# Design review: a minibinder for a calcineurin-like phosphoesterase

The target is a calcineurin-like phosphoesterase domain-containing protein from the Terrabacteria group.

Target sequence: MATYVMSDLHGCKSEFDQMLEKISFSPSDTMWIVGDICDRGTHSMELLLQIISMKNIHCIIGNHDEWLKKFSRELIIMKKGLYDRCDQREDYILWRRANSGDDTIEQFLALSYTKCMDILNYWKKAPYYQYLKLNGKQYLLVHAGFFMDHKKNFRVKDADKTEMIWAYVEIDDNPFDDCIMIVGHTPTFFYGRPYDGKICVRDKIIHIDCGCVYGRNLGCLRLDDMQEFYVPSSYPHKPFMFPDEYE

Starting binder: MKAIKVFSPYMGFLEVEEAEREGNILRIRIKLSDGHHLTLTVNLSNAVLEDDDGERRLKYDGPAEVESDDDDDDDVILEQLRNNVKVIGIGR

This is the structural model for those sequences.
């Protein structure tokens, strides 16, 4: 009976399936996914529906999932052939054109009405953060993180939801003194060469987004003993650094 | 500068295809997820130079001039980038 964490799956279903096999994931285990199931990869809806069907897997909502949550009702209306004006909304345009939402939308529109409603209801219930206590340590799971300029008595429950799913944190950023944060959102290769494709464990924060859809790895952490697991990505390597060589 | 990272609020990390620097003017060609291309021009005169574990980093956070390669690009995307872009340069 183990507790696992991963993040930023982005439709990488083959890698997810390989990871479940690699860790021998069973009904007695628990998995937390720290958001971003959808967008960029090739199997967003198939992956999401698989996750919804598994009672021992829980998702924290990420910024990409929030767009799907926000627009699911309008997409269901469009699927029925009824007019909806969401194509003029700024955040819909940002999702589609700059954040790889088009394939997710296309896949969602191809689903049955019942499956679309299952997805809508799932994301309506998904938390923006989750505390876990394991082996005497308190963890705070949140997709992106928090800004560091809050007042001293700042509490997670008072945080802006946008911050929790969009913050771009530095490698050691944690405004709380009573927990270890576990975050995705910013792929670990942005923190330097030692972390390219790898989980980044710091004193007060763990970065678990290993850039799977960008050709690195899917990373998974067993919290019980801090064992790291990796499945190599089948996606093309995207060098977000130009030129793409490291020494 | 050996490498650059480019990102924008609500657009995330941008795919850079080409970058060219002349003095303080940095021109960056990016590709949107729908395949369209934009050219960003930033003036690095206000950028901050940091030394991070023996690796110099140049950080820019501010507006950009934005030109579209295609006439049909959305004003929302252009306006978002014009208002703010973040560039991190690594190396010399």
């Amino acid at each position: 009976m183990a507790t696992y964490v991963m993040s930023d799956l982005h439709g990488c279903k083959s890698e997810f399936d390989q990871m479940l096999e690699k860790i021998s994931f069973s009904p007695s285990d628990t998995m937390w996914i720290v958001g971003d199931i959808c967008d960029r990869g090739t199997h967003s809806m198939e992956l999401l529906l698989q996750i919804i069907s598994m009672k021992n897997i829980h998702c924290i909502i990420g910024n990409h999932d929030e767009w799907l949550k926000k627009f699911s009702r309008e997409l269901i209306i469009m699927k029925k052939g009824l007019y909806d004006r969401c194509d003029q909304r700024e955040d819909y345009i940002l999702w589609r054109r700059a954040n790889s939402g088009d394939d997710t939308i296309e896949q969602f529109l191809a689903l049955s009405y019942t499956k679309c409603m299952d997805i809508l209801n799932y994301w309506k219930k998904a938390p923006y953060y989750q505390y876990l206590k394991l082996n005497g340590k308190q963890y705070l799971l949140v997709h992106a993180g928090f800004f560091m300029d809050h007042k001293k008595n700042f509490r997670v429950k008072d945080a802006d939801k946008t911050e929790m799913i969009w913050a771009y944190v530095e490698i050691d950023d944690n405004p709380f003194d009573d927990c270890i944060m576990i975050v995705g959102h910013t792929p670990t290769f942005f923190y330097g060469r030692p972390y390219d494709g790898k989980i980044c464990v710091r004193d007060k924060i763990i970065h678990i987004d290993c850039g799977c859809v960008y050709g690195r790895n899917l990373g998974c952490l067993r919290l019980d003993d801090m064992q790291e697991f990796y499945v190599p990505s089948s996606y093309p390597h995207k060098p977000f650094m130009f030129p793409d060589e490291y020494e | 500068m050996k490498a650059i990272k480019v990102f924008s609020p609500y657009m995330g990390f941008l795919e850079v295809e080409e970058a060219e620097r002349e003095g303080n003017i940095l021109r960056i060609r990016i590709k949107l997820s729908d395949g369209h291309h934009l050219t960003l021009t930033v003036n690095l005169s206000n950028a901050v130079l940091e030394d991070d574990d023996g690796e110099r980093r140049l950080k820019y956070d501010g507006p950009a001039e934005v030109e579209s390669d295609d006439d049909d690009d959305d004003d929302v995307i252009l306006e978002q980038l014009r208002n703010n872009v973040k560039v991190i340069g690594i190396g010399r």

Every structure and effect on binding described here is a computational prediction, and none has been measured.

## 1. M11V

Binder loop residue M11 rests against target L94 and A98. The M11V mutant is predicted to bind about as well as the start, which remains the working design. Valine loses both contacts but gains a backbone hydrogen bond to target N99, which may compensate.

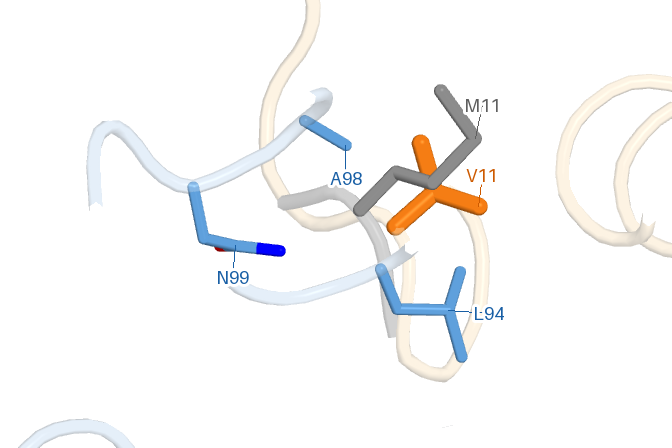
M11V beside target L94, A98 and N99, with the old side chain gray, the new one orange and target residues blue. Only one of the repeated predictions is pictured each time, with dashes for its possible hydrogen bonds; the text follows the consensus of the predictions, so the two can differ.

## 2. I4H and E15M

On the binder's first two strands, I4 shares a backbone hydrogen bond with target F242, and E15 forms a salt bridge with target K238. Introduced together, I4H and E15M have little effect on predicted binding and are dropped. Histidine lies against F242 and methionine only grazes K238, suggesting that neither polar link is essential.

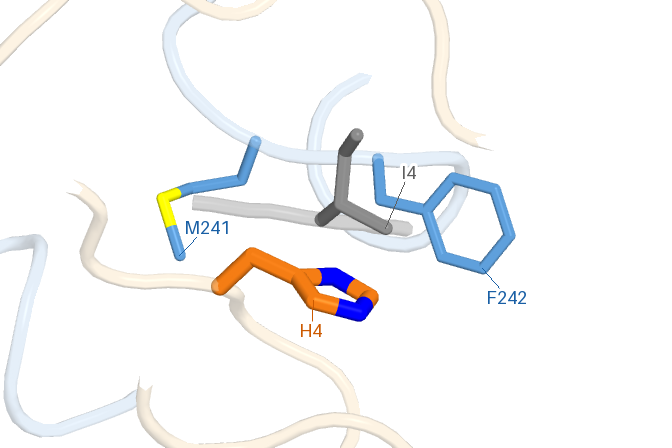
I4H beside target M241 and F242.

## 3. A3L and Y10I

First-strand A3 skims target M241, F242 and P243, while loop residue Y10 contacts target T162 and W166 and makes a backbone hydrogen bond to N99. Modelling A3L with Y10I suggests essentially unchanged binding, and neither is kept. Both replacements touch the target only lightly, so the contacts do not explain this tolerance.

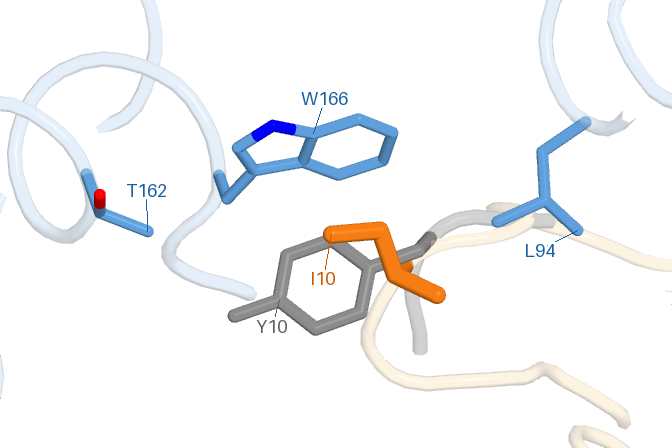
Y10I beside target L94, T162 and W166.

## 4. E18V

Second-strand E18 brushes target F242. With E18V, predicted binding stays about level, and the working design stands. Valine makes no lasting contact and binder V16 leaves F242, apparently at little cost.

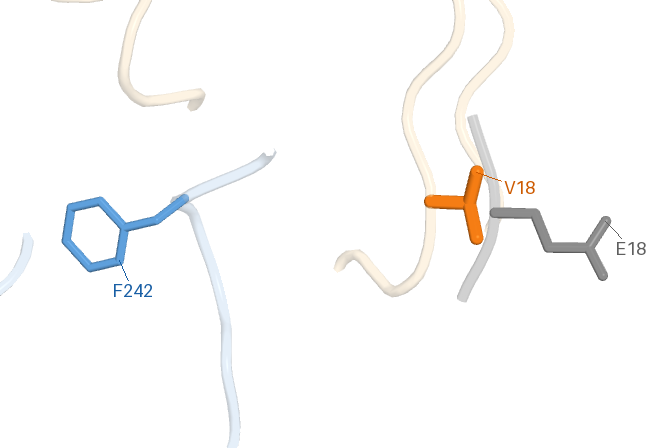
E18V beside target F242.

## 5. I4V, F13W and D73W

Binder I4 pairs with the backbone of target F242. In the binder's loops, F13 sits against target Y168, T186 and F190, and D73 grazes target R97. The computed effect of I4V, F13W and D73W is unfavorable, and they are dropped. The mutant cannot be placed reliably on the target. Tryptophan may be too bulky, but no mutation can be singled out.

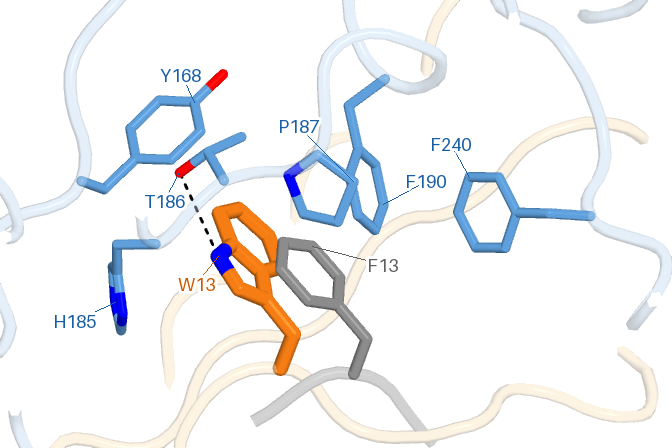
F13W among target Y168, H185, T186, P187, F190 and F240.

## 6. E18R

Binder E18, in marginal contact with target F242, now reverses charge. The E18R mutant is predicted to bind better and becomes the working design. Arginine also only brushes F242, so direct contacts offer no explanation. Since neutral valine made little difference, the positive charge may help through longer-range attraction to the target's acidic tail.

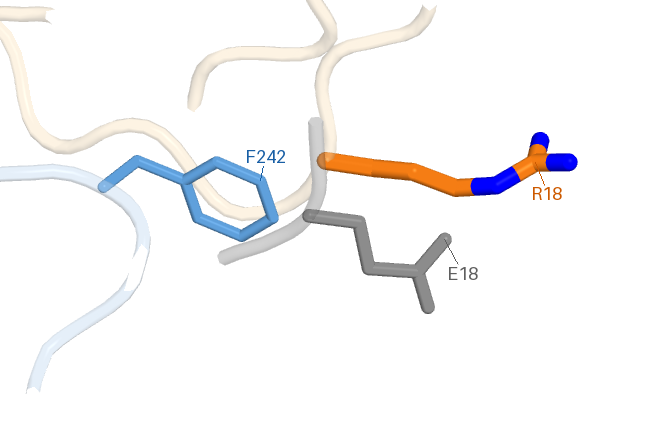
E18R beside target F242.

## 7. A3Y and E55T

Binder A3 now contacts target Y246, while sixth-strand E55 has no steady partner. Introducing A3Y and E55T leaves predicted binding about the same, and neither is kept. Tyrosine meets target M241 and binder M1 engages target D244, perhaps offsetting the hydrogen bonds lost from binder I4 and K5.

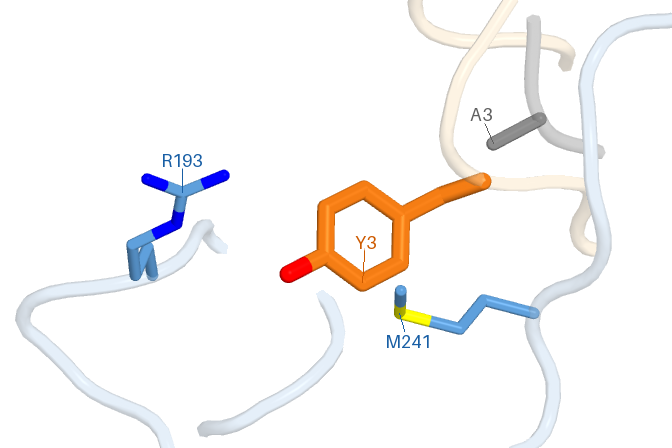
A3Y beside target R193 and M241, with the old binder overlaid on the new pose.

## 8. A3E and I90V

Binder A3 touches target Y246, and eighth-strand I90 touches target M241. Modelling A3E with I90V suggests poorer binding, so both are dropped. Glutamate forms a salt bridge with target R193 and meets M241, but valine loses contact, and binder I4 and V16 lose links to target F242. These losses may outweigh the new charge pairing.

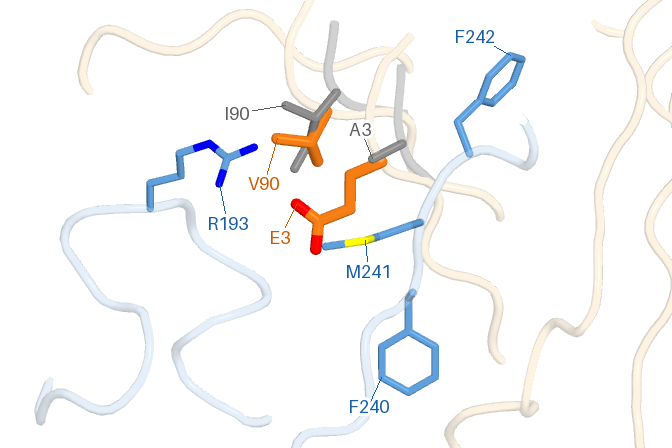
A3E and I90V near target R193, F240, M241 and F242, with the old binder overlaid on the new pose.

## 9. K5I, P9M and E55T

First-strand K5 contacts target F190 and M241 and hydrogen-bonds to the F190 backbone. Binder loop residue P9, like E55, has no steady partner. With K5I, P9M and E55T, predicted binding improves, and all three join E18R in the working design.

Isoleucine nestles among target F189, F190 and F240, methionine reaches target W166, and threonine skims target G192. Covering aromatic surface with nonpolar side chains is the likely benefit, although the individual contributions are not separated.

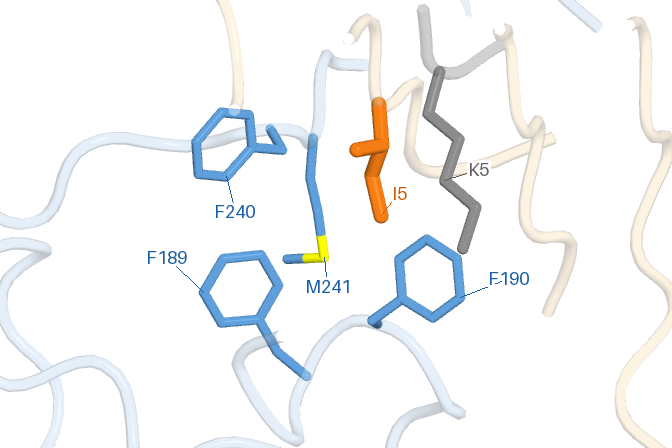
K5I among target F189, F190, F240 and M241.

## 10. E17V

Second-strand E17 makes no lasting target contact. The computed effect of E17V is unfavorable, so glutamate stays. Valine only grazes target F242, which does not account for the decline.

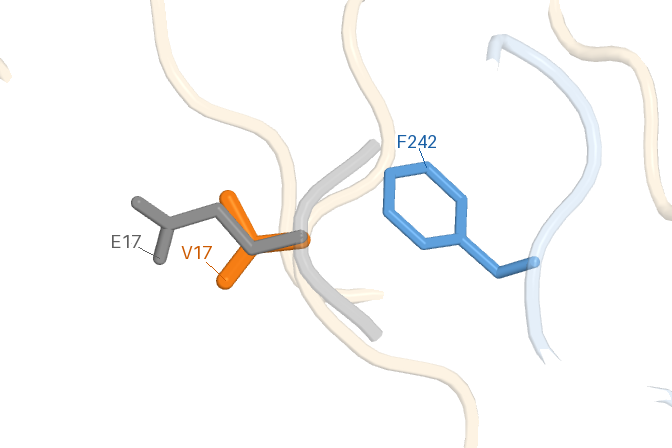
E17V beside target F242.

## 11. K2H, A3M and M11Q

First-strand K2 forms a salt bridge with target D244. Binder A3 touches target M241, and binder M11 covers target L94 and A98. The K2H, A3M and M11Q mutant is expected to bind far less well and is discarded.

Histidine loses the salt bridge, methionine meets target F189 and F240, and glutamine keeps L94 but not A98, adding a backbone hydrogen bond to target N99. Binder I5 also loses F240. The missing charge pair and disturbed packing may both contribute.

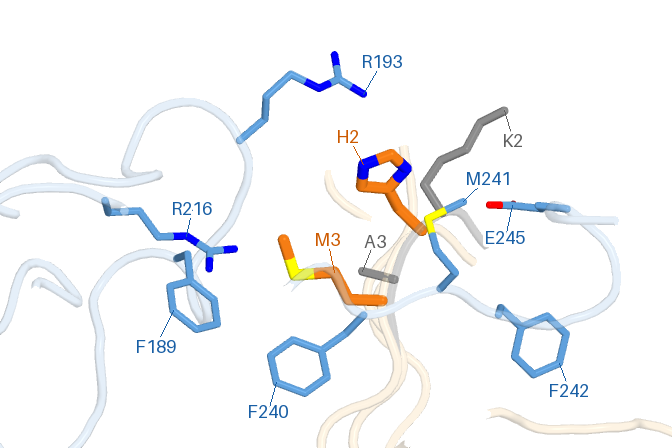
K2H and A3M near target residues including F189, F240, M241 and F242.

## 12. D34E

Binder loop residue D34 holds target R97 through packing, a backbone hydrogen bond and a salt bridge. Introducing D34E impairs predicted binding, so aspartate stays. Glutamate loses all these contacts, and binder S33 loses its hydrogen bonds to target R97 and S100. With charge unchanged, the extra methylene probably disrupts a closely fitted loop.

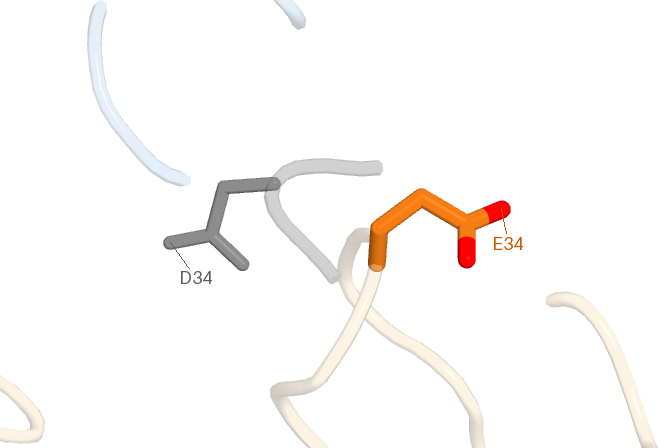
D34E, with the old binder overlaid on the new pose and no target residue close enough to draw.

## 13. K2D and S8I

Binder K2 pairs with target D244, and loop residue S8 brushes target Y168. Modelling K2D with S8I suggests much poorer binding, and both are dropped. The binder shifts, and neither replacement holds a contact. Repulsion between the new aspartate and D244 is plausible, though S8I may share the blame.

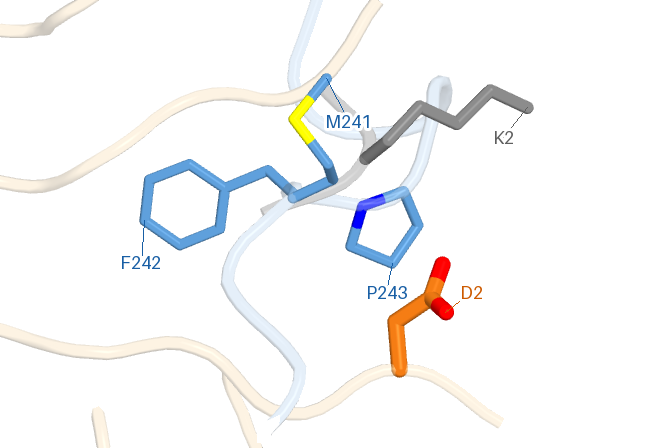
K2D near target M241, F242 and P243, with the old binder overlaid on the new pose.

## 14. L32F

Third-strand L32 lightly touches target R97 and A98. With L32F, predicted binding deteriorates, so leucine stays. The ring presses against A98, but binder S33 loses its hydrogen bonds to target R97 and S100. D34E breaks the same bonds, suggesting that they matter more than the salt bridge to R97 that binder D74 gains in both mutants.

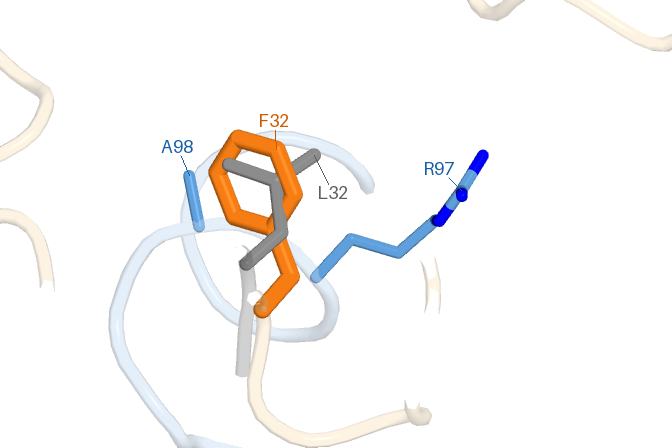
L32F beside target R97 and A98.

## 15. I4Y, F7L and H36F

On the binder's first strand, I4 contacts target F242, and F7 contacts target Y168 and F190. Fourth-strand H36 grazes target R97. The computed effect of I4Y, F7L and H36F is strongly unfavorable, and none is kept.

In a shifted pose, tyrosine has no steady partner, leucine retains only Y168, and phenylalanine lies against R97. Binder I5 also loses F190, so poorer coverage of the aromatic patch is a likely cause.

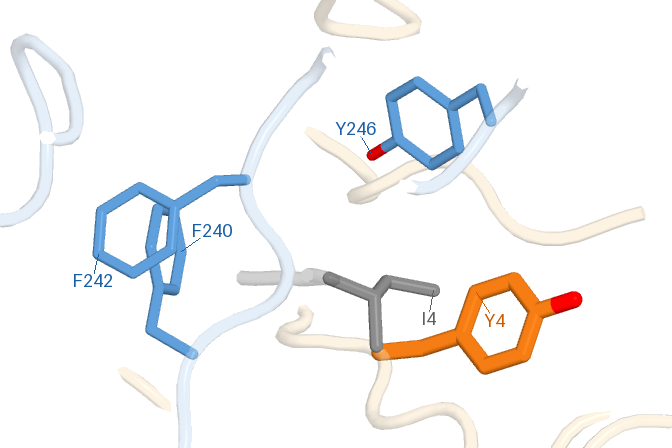
I4Y near target F240, F242 and Y246.

## 16. M11E and I90R

Binder M11 covers target L94 and A98, while binder I90 skims target F189 and F190. The M11E and I90R mutant is predicted to bind far less well and is discarded. The binder moves, glutamate only brushes target N99 and W166, and arginine hydrogen-bonds to the F190 backbone. Since valine is tolerated at position 11, adding charge near nonpolar surfaces seems a likelier cause than losing methionine.

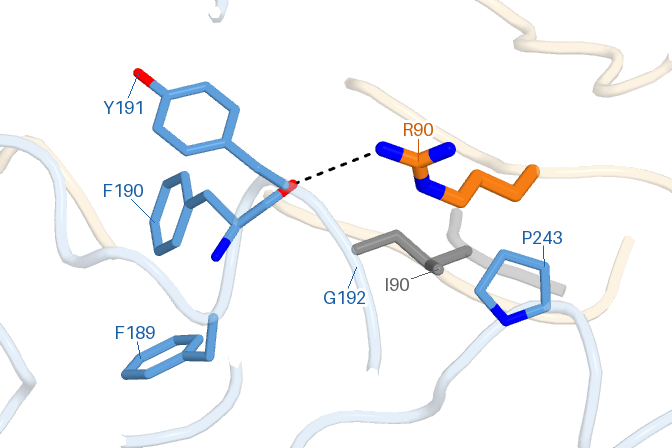
I90R near target F189, F190, Y191, G192 and P243.

## 17. A3Y and F13P

Binder A3 touches target M241, and binder F13 lies against target Y168, T186, P187, F190 and F240. Introduced together, A3Y and F13P greatly improve predicted binding, and both enter the working design.

Tyrosine keeps M241 and hydrogen-bonds to the backbone of target F189. Proline contacts target F190 and Y214 and may stiffen the loop. A3Y brought no gain in mutant 7, which hints at a role for proline, but the background differs and that tyrosine lacked the F189 bond, so neither earns sole credit.

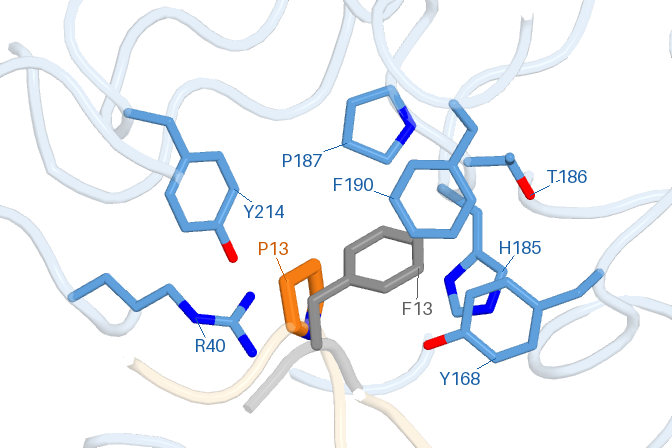
F13P among target residues including Y168, T186, P187, F190 and Y214.

## 18. F7L and S8Q

Binder F7 rests against target Y168 and F190, and binder S8 grazes Y168. Modelling F7L with S8Q suggests much poorer binding, and both are dropped. The replacements keep the same partners, but binder Y3 loses its hydrogen bond to target F189. Both F7L mutants fare badly, suggesting that the ring matters, although F7L is never tested alone.

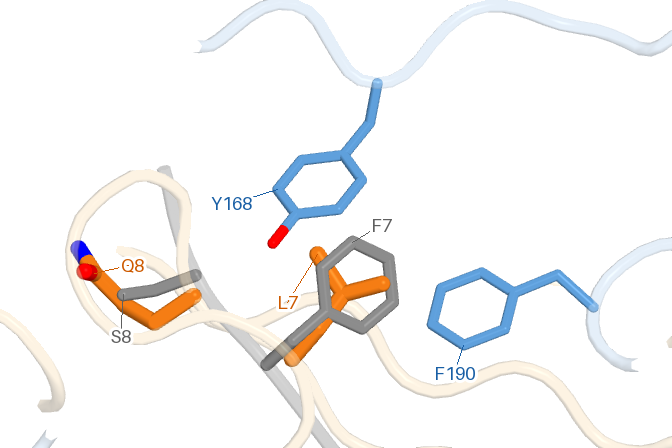
F7L and S8Q beside target Y168 and F190.

## The final design and what the target wants

The best design carries A3Y, K5I, P9M, F13P, E18R and E55T. It is predicted to bind far better than the start, with a confidently modelled interface.

Final sequence: MKYIIVFSMYMGPLEVERAEREGNILRIRIKLSDGHHLTLTVNLSNAVLEDDDGTRRLKYDGPAEVESDDDDDDDVILEQLRNNVKVIGIGR

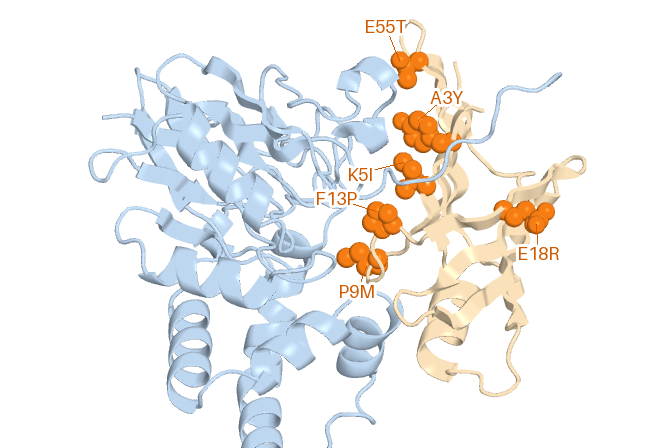
The final complex, with the target pale blue, the binder pale orange and side chains that differ from the start as orange spheres.

The predictions favor nonpolar coverage of the target's aromatic residues: binder I5 on target F189 and F190, aromatic F7 on target Y168 and F190, and M9 and Y10 on target W166. They also favor compact, rigid P13 together with hydrogen-bonding Y3. Most of this evidence comes from combined mutations.

Around target R97 and S100, the predictions favor a precise polar fit. Keep binder L32, S33 and the short, acidic D34, since enlarging either 32 or 34 breaks the hydrogen bonds of S33. Glutamate at binder position 17 and arginine at 18 are also preferred, for reasons the contacts leave unclear.

The largest predicted losses come in combinations that replace binder K2, swap F7 for leucine, enlarge S8, or put a polar or charged side chain at position 11. These changes are best avoided, even when the mutant gains contacts elsewhere.